# A Nanobody Against an ABC-System Middle Component, Change by Change

An arginine stands out at this site: a positive charge on a strand, in a surface otherwise rich in leucine, phenylalanine and methionine. The target is the middle component of a three component ABC system from the Rhizobium/Agrobacterium group, and the binder is a nanobody. Every structure here, and every gain, loss or lack of change, is computed, not measured; whether any of these designs really binds is unknown.

Target sequence: MRANHEELILRNPVLGACLFWQFARTFAESRDDDYPTLPLFFIVAAMLFHKPTVEKAYRMNFESGILKAISDRPDIIAGLQSRMEDYSKSTLLTLQVAASAKLLSRVASDGMPSFRAIGNELPRELRRPESPVTEMLAASKRLGAWFASESSLAVQRHLRVEF

Starting nanobody: QVQLVESGGGSVQAGGSLRLSCAASGSGFVILRMGWYRQAPGKQRELVAAIFMGLSTKYADFVKGRFTISRDNAKNTVYLQMNSLKPEDTAVYYCKAIVVSVDNLLDESEYWGQGTQVTVSS

A model of the two together, with the target as the first chain:
Amino acid sequence: MRANHEELILRNPVLGACLFWQFARTFAESRDDDYPTLPLFFIVAAMLFHKPTVEKAYRMNFESGILKAISDRPDIIAGLQSRMEDYSKSTLLTLQVAASAKLLSRVASDGMPSFRAIGNELPRELRRPESPVTEMLAASKRLGAWFASESSLAVQRHLRVEF
Amino acid sequence: QVQLVESGGGSVQAGGSLRLSCAASGSGFVILRMGWYRQAPGKQRELVAAIFMGLSTKYADFVKGRFTISRDNAKNTVYLQMNSLKPEDTAVYYCKAIVVSVDNLLDESEYWGQGTQVTVSS
């Protein structure tokens, strides 16, 4: 298959659901009893469906953070708001698939749902991934840690997006 | 089910300002999009402004920077700040919400408010 990163994820919502599981799990590990809210998943999808962002993020240190990624590769934020909007239906489909597959569960919050990762492992098929899925999962881990280290407001400022 | 309540309409002179509010209430839904539409007598209802969860805003061409939409997600409330009002802005302004069920994020519904009158006199 050609390296059409976006097409791979959009045609395989189970893959997207596993990426969201990895993000949510790493986020919650870093941020005790606090789960990512729905708006963060629109940002995460727009970043993970973007090959240059994955290519930069997947090999960065967990402590580097969003600002370092943007400093090294400013095109991460170019078009990010538009991609969040363009992928909005795919993001909702992916979250619904994740919930139906019991990878994520909805947790009540102040008028905006949060999503908790269920279980300690991905499905067997994704426990030994190959490229490019390996890089996608690695990037998702970084986003989980980075987003968890900052407030939602700070994430919006760094990425120049609106919730 | 979701209920939308508009407020803030009224009469102003041309060049004036008004701020419309629309509060959404209900349970079991996440509100993805909220927006404002308007309908003048004898005309079709038309989009004024919409906002998607704070991710992006959309304005009709006739707005030309005079109106600003914003949303308070914690209160499920959308606002329309209308400045430099013109007689042509006279219409009933309706709030619209696009929601999804918390149990099925693919179950999308739309809801409308009753409308609030805005009258701009010369």

Numbering runs sequentially along each chain. The arginine is target Arg106. In the starting model, binder CDR1 and CDR2 cover a greasy patch around target Phe42 and Met112, while CDR3 reaches target Leu93, Leu95 and Arg106. Each mutant is compared with the baseline, the best design so far.

## 1. G54P + L105E

Binder Gly54, in CDR2, pairs backbone to backbone with target Phe163. Binder Leu105, in CDR3, rests against target Leu95, and its backbone hydrogen-bonds to target Gln96. The changes bring in a proline and a glutamate.

Predicted binding is far weaker, and the baseline stays. The model no longer places either residue reliably. A likely reason is that glutamate puts a charge where leucine met a greasy side chain, though proline may share the blame.

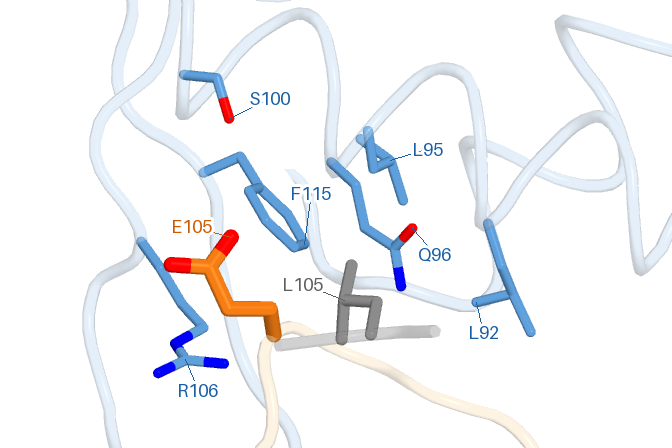
Close-up of L105E, with the old side chain gray, the new one orange and target Leu92, Leu95, Gln96, Ser100, Arg106 and Phe115 blue. Throughout, dashed lines are the polar contacts of just the one model drawn; the discussion ignores those that don't recur across predictions.

## 2. I31V + V102I

Binder Ile31, in CDR1, has no lasting contact with the target. Binder Val102, in CDR3, lies against target Arg106. One change trims a greasy side chain and the other enlarges one.

This mutant far outperforms the baseline in silico and replaces it. Ile102 now hydrogen-bonds to target Arg106 through its backbone. Elsewhere, binder Val30 gains contact with target Met112, and binder Phe52 with target Glu85. Both swaps keep the side chains nonpolar, so the gain probably reflects a small resettling of the loops; which change drives it is unresolved.

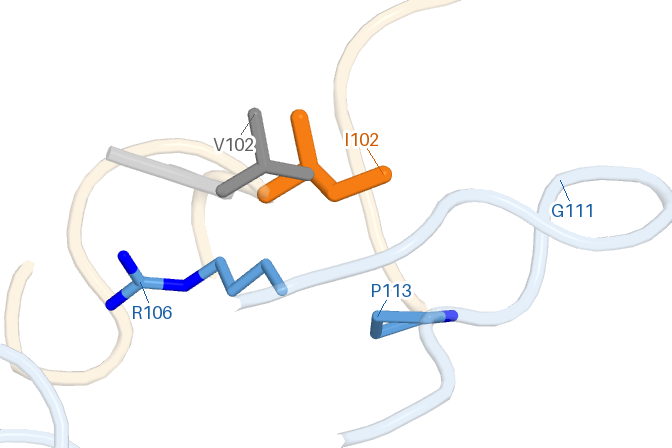
Close-up of V102I near target Arg106, Gly111 and Pro113.

## 3. I51A + L105I

Binder Ile51, in CDR2, only grazes target Phe163. Binder Leu105 lies against target Leu92 and Leu95 and keeps its backbone hydrogen bond to target Gln96. The changes shrink the first side chain and reshape the second.

The modelled interaction gets much weaker, so the baseline is kept. Neither new residue has a dependable position. Isoleucine is as greasy as leucine but branches differently, so shape may matter at 105; the loss of bulk at 51 could contribute too.

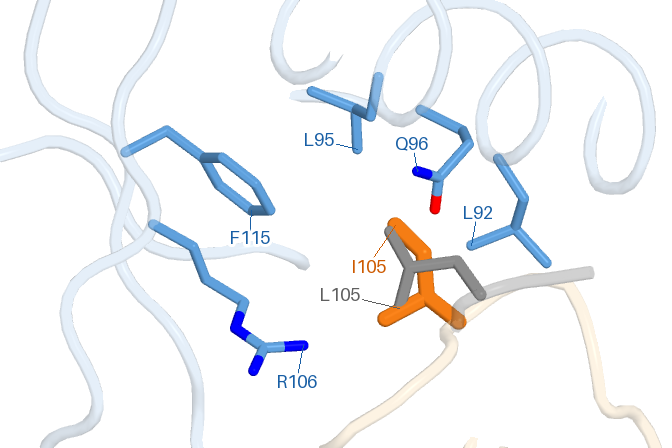
Close-up of L105I near target Leu92, Leu95, Gln96, Arg106 and Phe115.

## 4. G54W + L55N + V100L

Binder Gly54 brushes target Glu162 and Phe163. Binder Leu55, beside it in CDR2, sits against target Ile43 and Met84, with backbone hydrogen bonds to target Gln81 and Glu162. Binder Val100, in CDR3, lightly touches target Leu92.

The mutant underperforms badly in silico and is dropped. The model gives no trustworthy placement for the three new residues. Asparagine is polar and would suit the greasy surroundings of Leu55 poorly, a plausible part of the loss, but the bulky tryptophan and the leucine arrive with it.

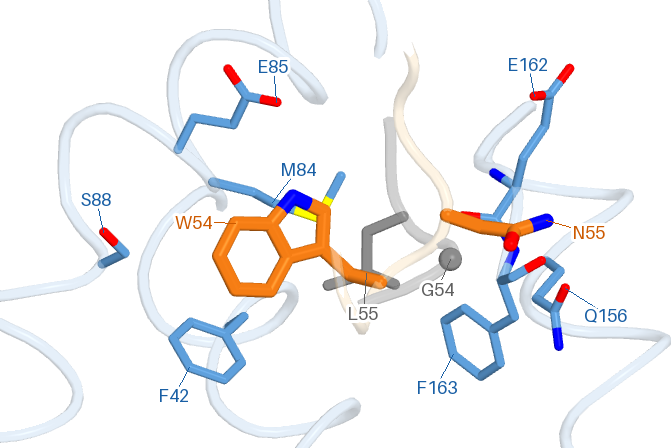
Close-up of L55N + G54W, the mutant laid onto the earlier design's pose, with target Phe42, Met84, Glu85, Ser88, Gln156, Glu162 and Phe163.

## 5. S56G + T57D

Binder Ser56, in CDR2, hydrogen-bonds to target Glu85 and pairs backbone to backbone with target Glu162. Its neighbor Thr57 just reaches target Glu162. Glycine and aspartate take their places.

Predicted binding is weaker, and the baseline stands. Gly56 keeps only a faint touch on target Gln81 and Glu85, and Asp57 has no steady contact. Glycine has no side-chain hydroxyl to offer Glu85, and aspartate adds a negative charge near acidic residues; either could explain the loss.

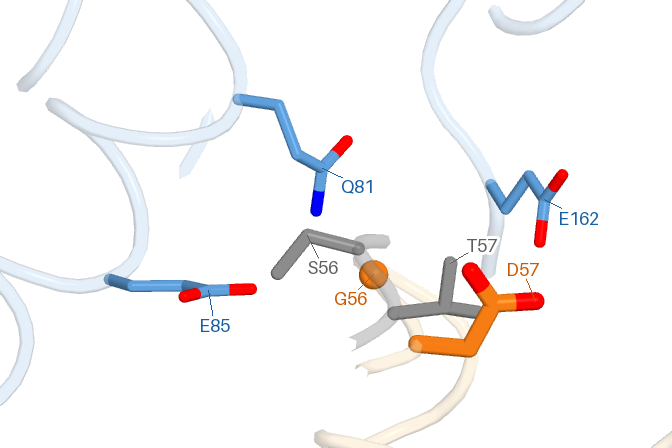
Close-up of S56G + T57D near target Gln81, Glu85 and Glu162.

## 6. M53V + S56N

Binder Met53, in CDR2, reaches into a greasy pocket of target Leu38, Pro39, Phe42 and Met112. Binder Ser56 makes the same hydrogen bonds as before. The changes are to valine and asparagine.

The modelled interaction gets far weaker, and the baseline is unchanged. The new residues cannot be placed with confidence. Valine is shorter than methionine and probably fills the pocket less well, though the larger polar side chain at 56 may also disturb the fit.

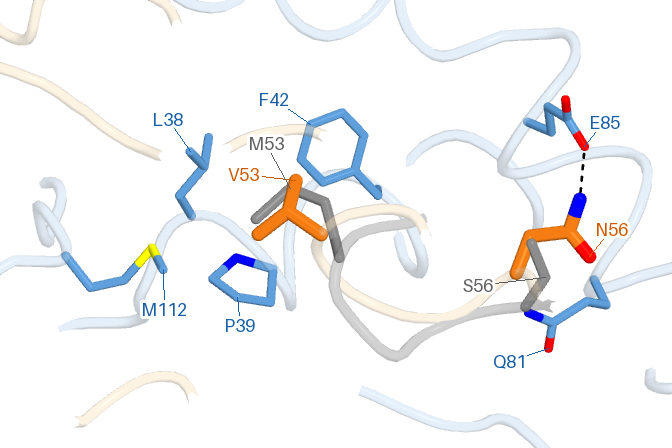
Close-up of M53V + S56N near target Leu38, Pro39, Phe42, Gln81, Glu85 and Met112.

## 7. D103G + N104L

Binder Asp103, in CDR3, skims target Gln96 and Arg106. Binder Asn104, next along the loop, grazes Gln96. A glycine and a leucine replace them.

In silico, this mutant falls far short of the baseline, which remains. The contacts at both positions become uncertain. Removing a negative charge near target Arg106 is a reasonable suspect, but the polar-to-greasy swap at 104 cannot be separated from it.

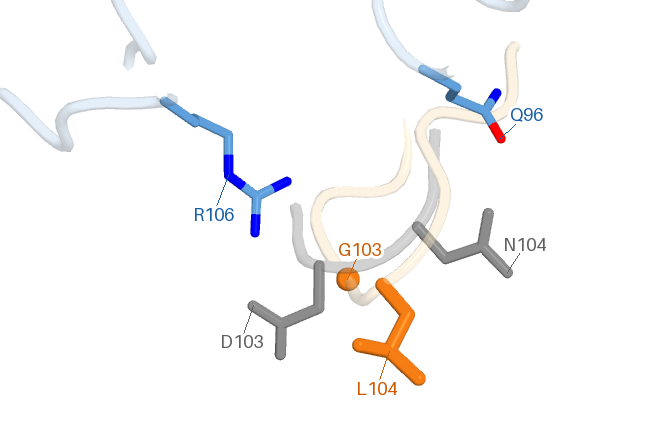
Close-up of D103G + N104L near target Gln96 and Arg106.

## 8. R33T + K58R + E110D

Binder Arg33, in CDR1, lightly touches target Glu85 and Ser88. Binder Lys58, in CDR2, and Glu110, in CDR3, have no steady target contact. The first change removes a charge; the other two preserve theirs.

Predicted binding is stronger, and this mutant becomes the baseline. None of the three new residues holds a steady contact, and binder Val30 even loses target Met112. The contacts therefore do not explain the gain.

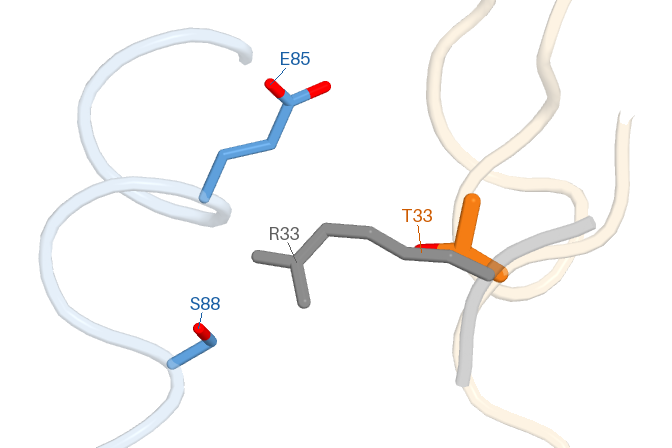
Close-up of R33T near target Glu85 and Ser88.

## 9. I98K + V99T

Binder Ile98 and Val99, at the start of CDR3, have no lasting contact with the target. Lysine and threonine make this stretch more polar.

The mutant underperforms the baseline in silico and is set aside. The new residues remain out of contact, while binder Met53 loses target Leu38. A buried or greasy setting within the nanobody might tolerate lysine's charge poorly, but the contacts cannot confirm this.

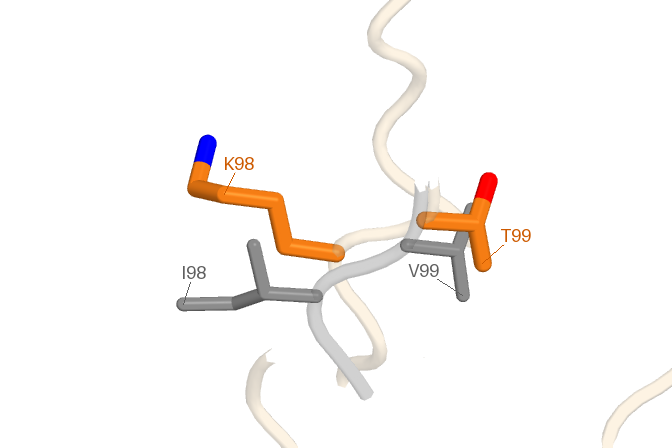
Close-up of I98K + V99T, with no target residue close enough to be drawn.

## 10. G54Y + L106Y

Binder Gly54 skims target Glu162 and Phe163. Binder Leu106, in CDR3, lies against target Leu93. Tyrosine goes in at both positions.

Predicted binding is much weaker, and the baseline holds. Neither tyrosine settles into a reliable position. Tyrosine is far larger than glycine and bulkier than leucine, so crowding is a fair guess at either site.

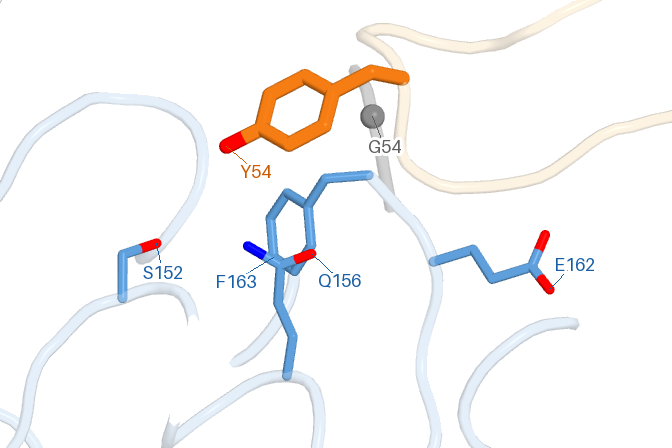
Close-up of G54Y near target Ser152, Gln156, Glu162 and Phe163.

## 11. V99T + S101E

Binder Val99 and Ser101, both in CDR3, make no steady target contact. V99T returns, this time alongside a new negative charge at 101.

This mutant outperforms the baseline in silico and takes its place. The new residues still lack lasting contacts. In CDR2, binder Leu55 gains a backbone hydrogen bond to target Gln81 but loses the one with target Glu162. That exchange gives no clear reason for the improvement.

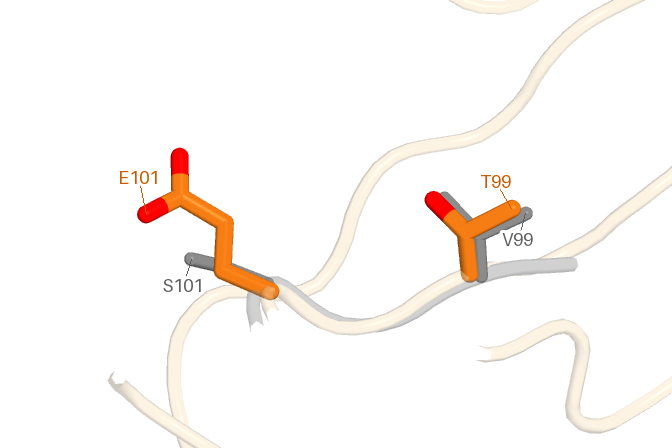
Close-up of V99T + S101E, with no target residue close enough to be drawn.

## 12. D103Y + L106Y

In this baseline, binder Asp103 forms a salt bridge with target Arg106, and binder Leu106 rests on target Leu93 and Gln96. Both become tyrosine.

The modelled interaction weakens greatly, leaving the baseline in place. The model is unsure of both tyrosines. Tyrosine lacks the negative charge that pairs with Arg106, a likely cost, although the change at 106 may add its own.

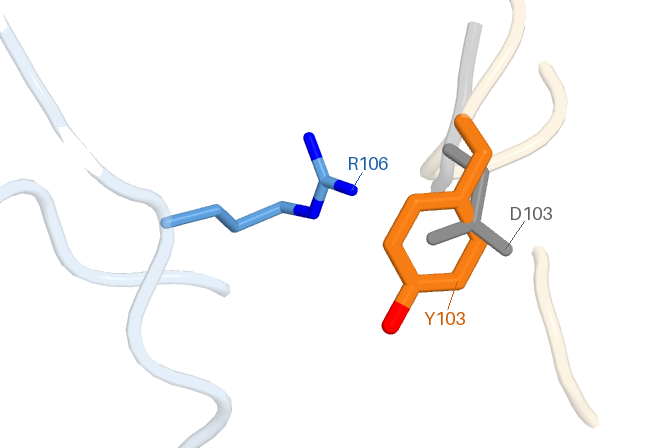
Close-up of D103Y near target Arg106, the mutant laid onto the earlier design's pose.

## 13. V100L + D103S

Binder Val100 makes slight contact with target Leu92, and binder Asp103 holds its salt bridge to target Arg106. The changes add bulk at 100 and substitute a small, neutral serine at 103.

Predicted binding is again far weaker, and the mutant is not carried forward. No dependable contacts remain at either position. Serine is polar but uncharged, so losing the salt bridge probably hurts; V100L remains a possible partner in the loss.

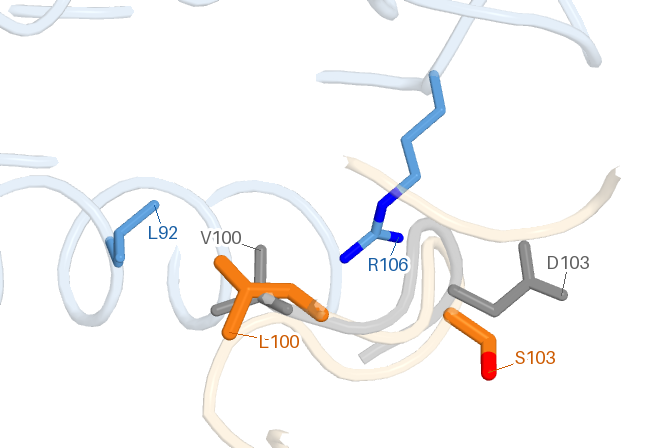
Close-up of D103S + V100L near target Leu92 and Arg106.

## 14. F52I + G54L

Binder Phe52, in CDR2, lies against target Phe42, Glu85 and Ser88. Binder Gly54 pairs backbone to backbone with target Glu162. Isoleucine and leucine replace them.

The mutant is far weaker by prediction, so the baseline remains. Ile52 has no steady contact, while Leu54 meets target Met112. Binder Met53 trades Met112 for target Ser88, and binder Leu55 loses target Pro39 and Ile43. Isoleucine lacks phenylalanine's broad aromatic ring, which may explain the lost contacts at 52.

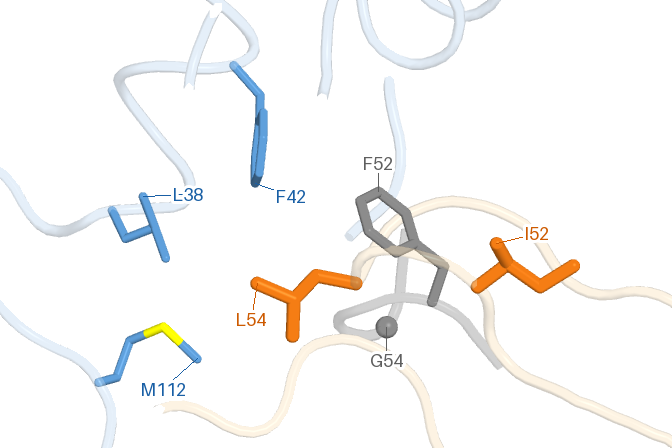
Close-up of G54L + F52I near target Leu38, Phe42 and Met112, the old binder laid onto the new pose.

## 15. L32T + G54A

Binder Leu32, in CDR1, sits against target Phe42 and Leu92. Binder Gly54 keeps its backbone pairing with target Glu162. The changes are to threonine and alanine.

In silico the mutant underperforms, and the baseline is retained. Thr32 makes no steady contact; Ala54 touches target Phe163 but loses the Glu162 pairing. Binder Leu55 also loses target Phe42 and Val161. Threonine is smaller and more polar than leucine, a plausible reason for the loss at 32.

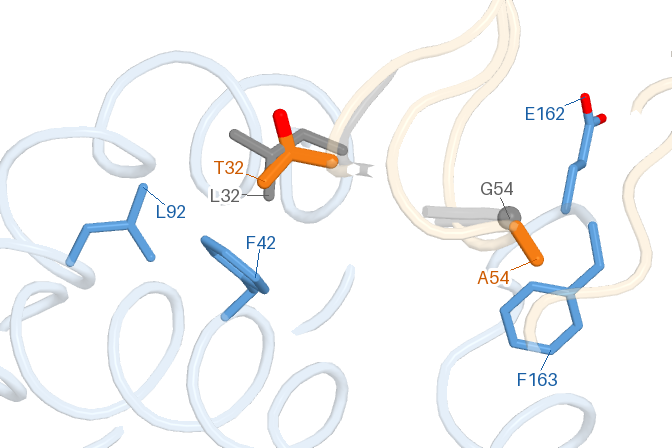
Close-up of G54A + L32T near target Phe42, Leu92, Glu162 and Phe163.

## 16. G54A + L55I + E108F

Binder Gly54 pairs with target Glu162. Binder Leu55 touches target Pro39, Phe42, Ile43, Met84, Val161 and Phe163, with a backbone hydrogen bond to target Gln81. Binder Glu108, in CDR3, brushes target Lys89. The changes are to alanine, isoleucine and phenylalanine.

The modelled interaction becomes much weaker, and the baseline survives. Phe108 gains contact with target Lys89 and Leu92, and Ala54 meets Phe163. Ile55 pairs with Glu162 through its backbone but loses Pro39, Phe42, Ile43 and the Gln81 bond. Isoleucine's different shape may fit this pocket less well.

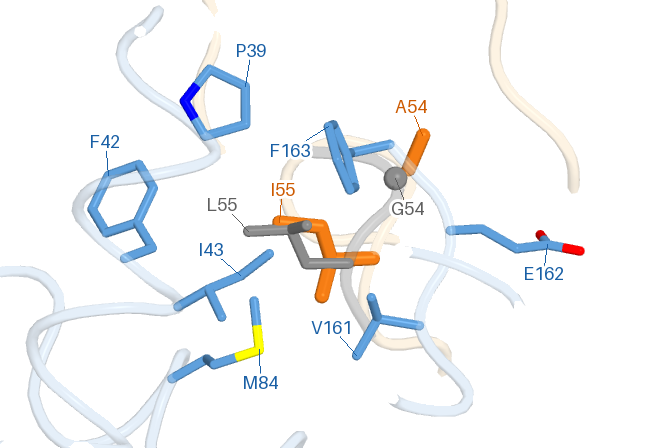
Close-up of L55I + G54A near target Pro39, Phe42, Ile43, Met84, Val161, Glu162 and Phe163.

## The final design

The best design is the mutant from trial 11. It carries I31V, R33T, K58R, V99T, S101E, V102I and E110D, and its predicted binding is far stronger than the start's.

Final nanobody: QVQLVESGGGSVQAGGSLRLSCAASGSGFVVLTMGWYRQAPGKQRELVAAIFMGLSTRYADFVKGRFTISRDNAKNTVYLQMNSLKPEDTAVYYCKAITVEIDNLLDESDYWGQGTQVTVSS

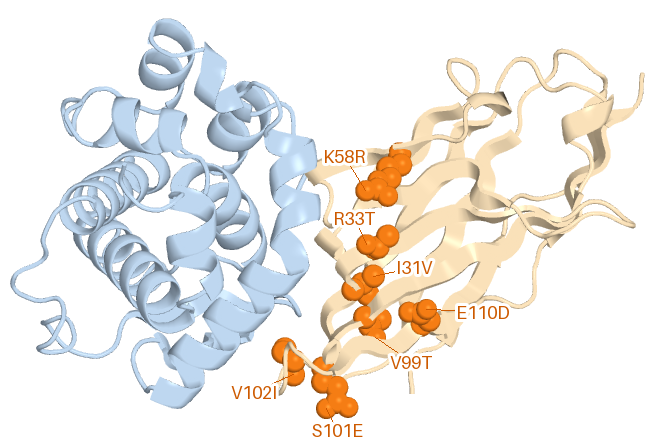
The whole final complex, with the target pale blue, the binder pale orange and the side chains that differ from the start shown as orange spheres.

## What this target wants from a binder

The predictions favor a greasy CDR2 surface: Phe52, Met53 and Leu55 against the target patch around Phe42, with Leu32 from CDR1 beside them. Smaller, polar or differently branched replacements all came with losses. Gly54 is best left alone, since proline, tryptophan, tyrosine, leucine and alanine all appeared in weaker mutants. Ser56 suits its place near target Glu85; glycine and asparagine both accompanied losses.

In CDR3, the predictions favor leucine at 105 and 106, and a negative charge at 103 facing target Arg106. Glycine, tyrosine and serine at 103 all came with large losses. Avoid a charge at 105 and tyrosine at 106.

Every mutant combined changes, so these lessons are shared evidence, not proof for single positions. The gains came from gentle swaps such as V102I and from positions without steady target contact, where the contacts alone would not have predicted them.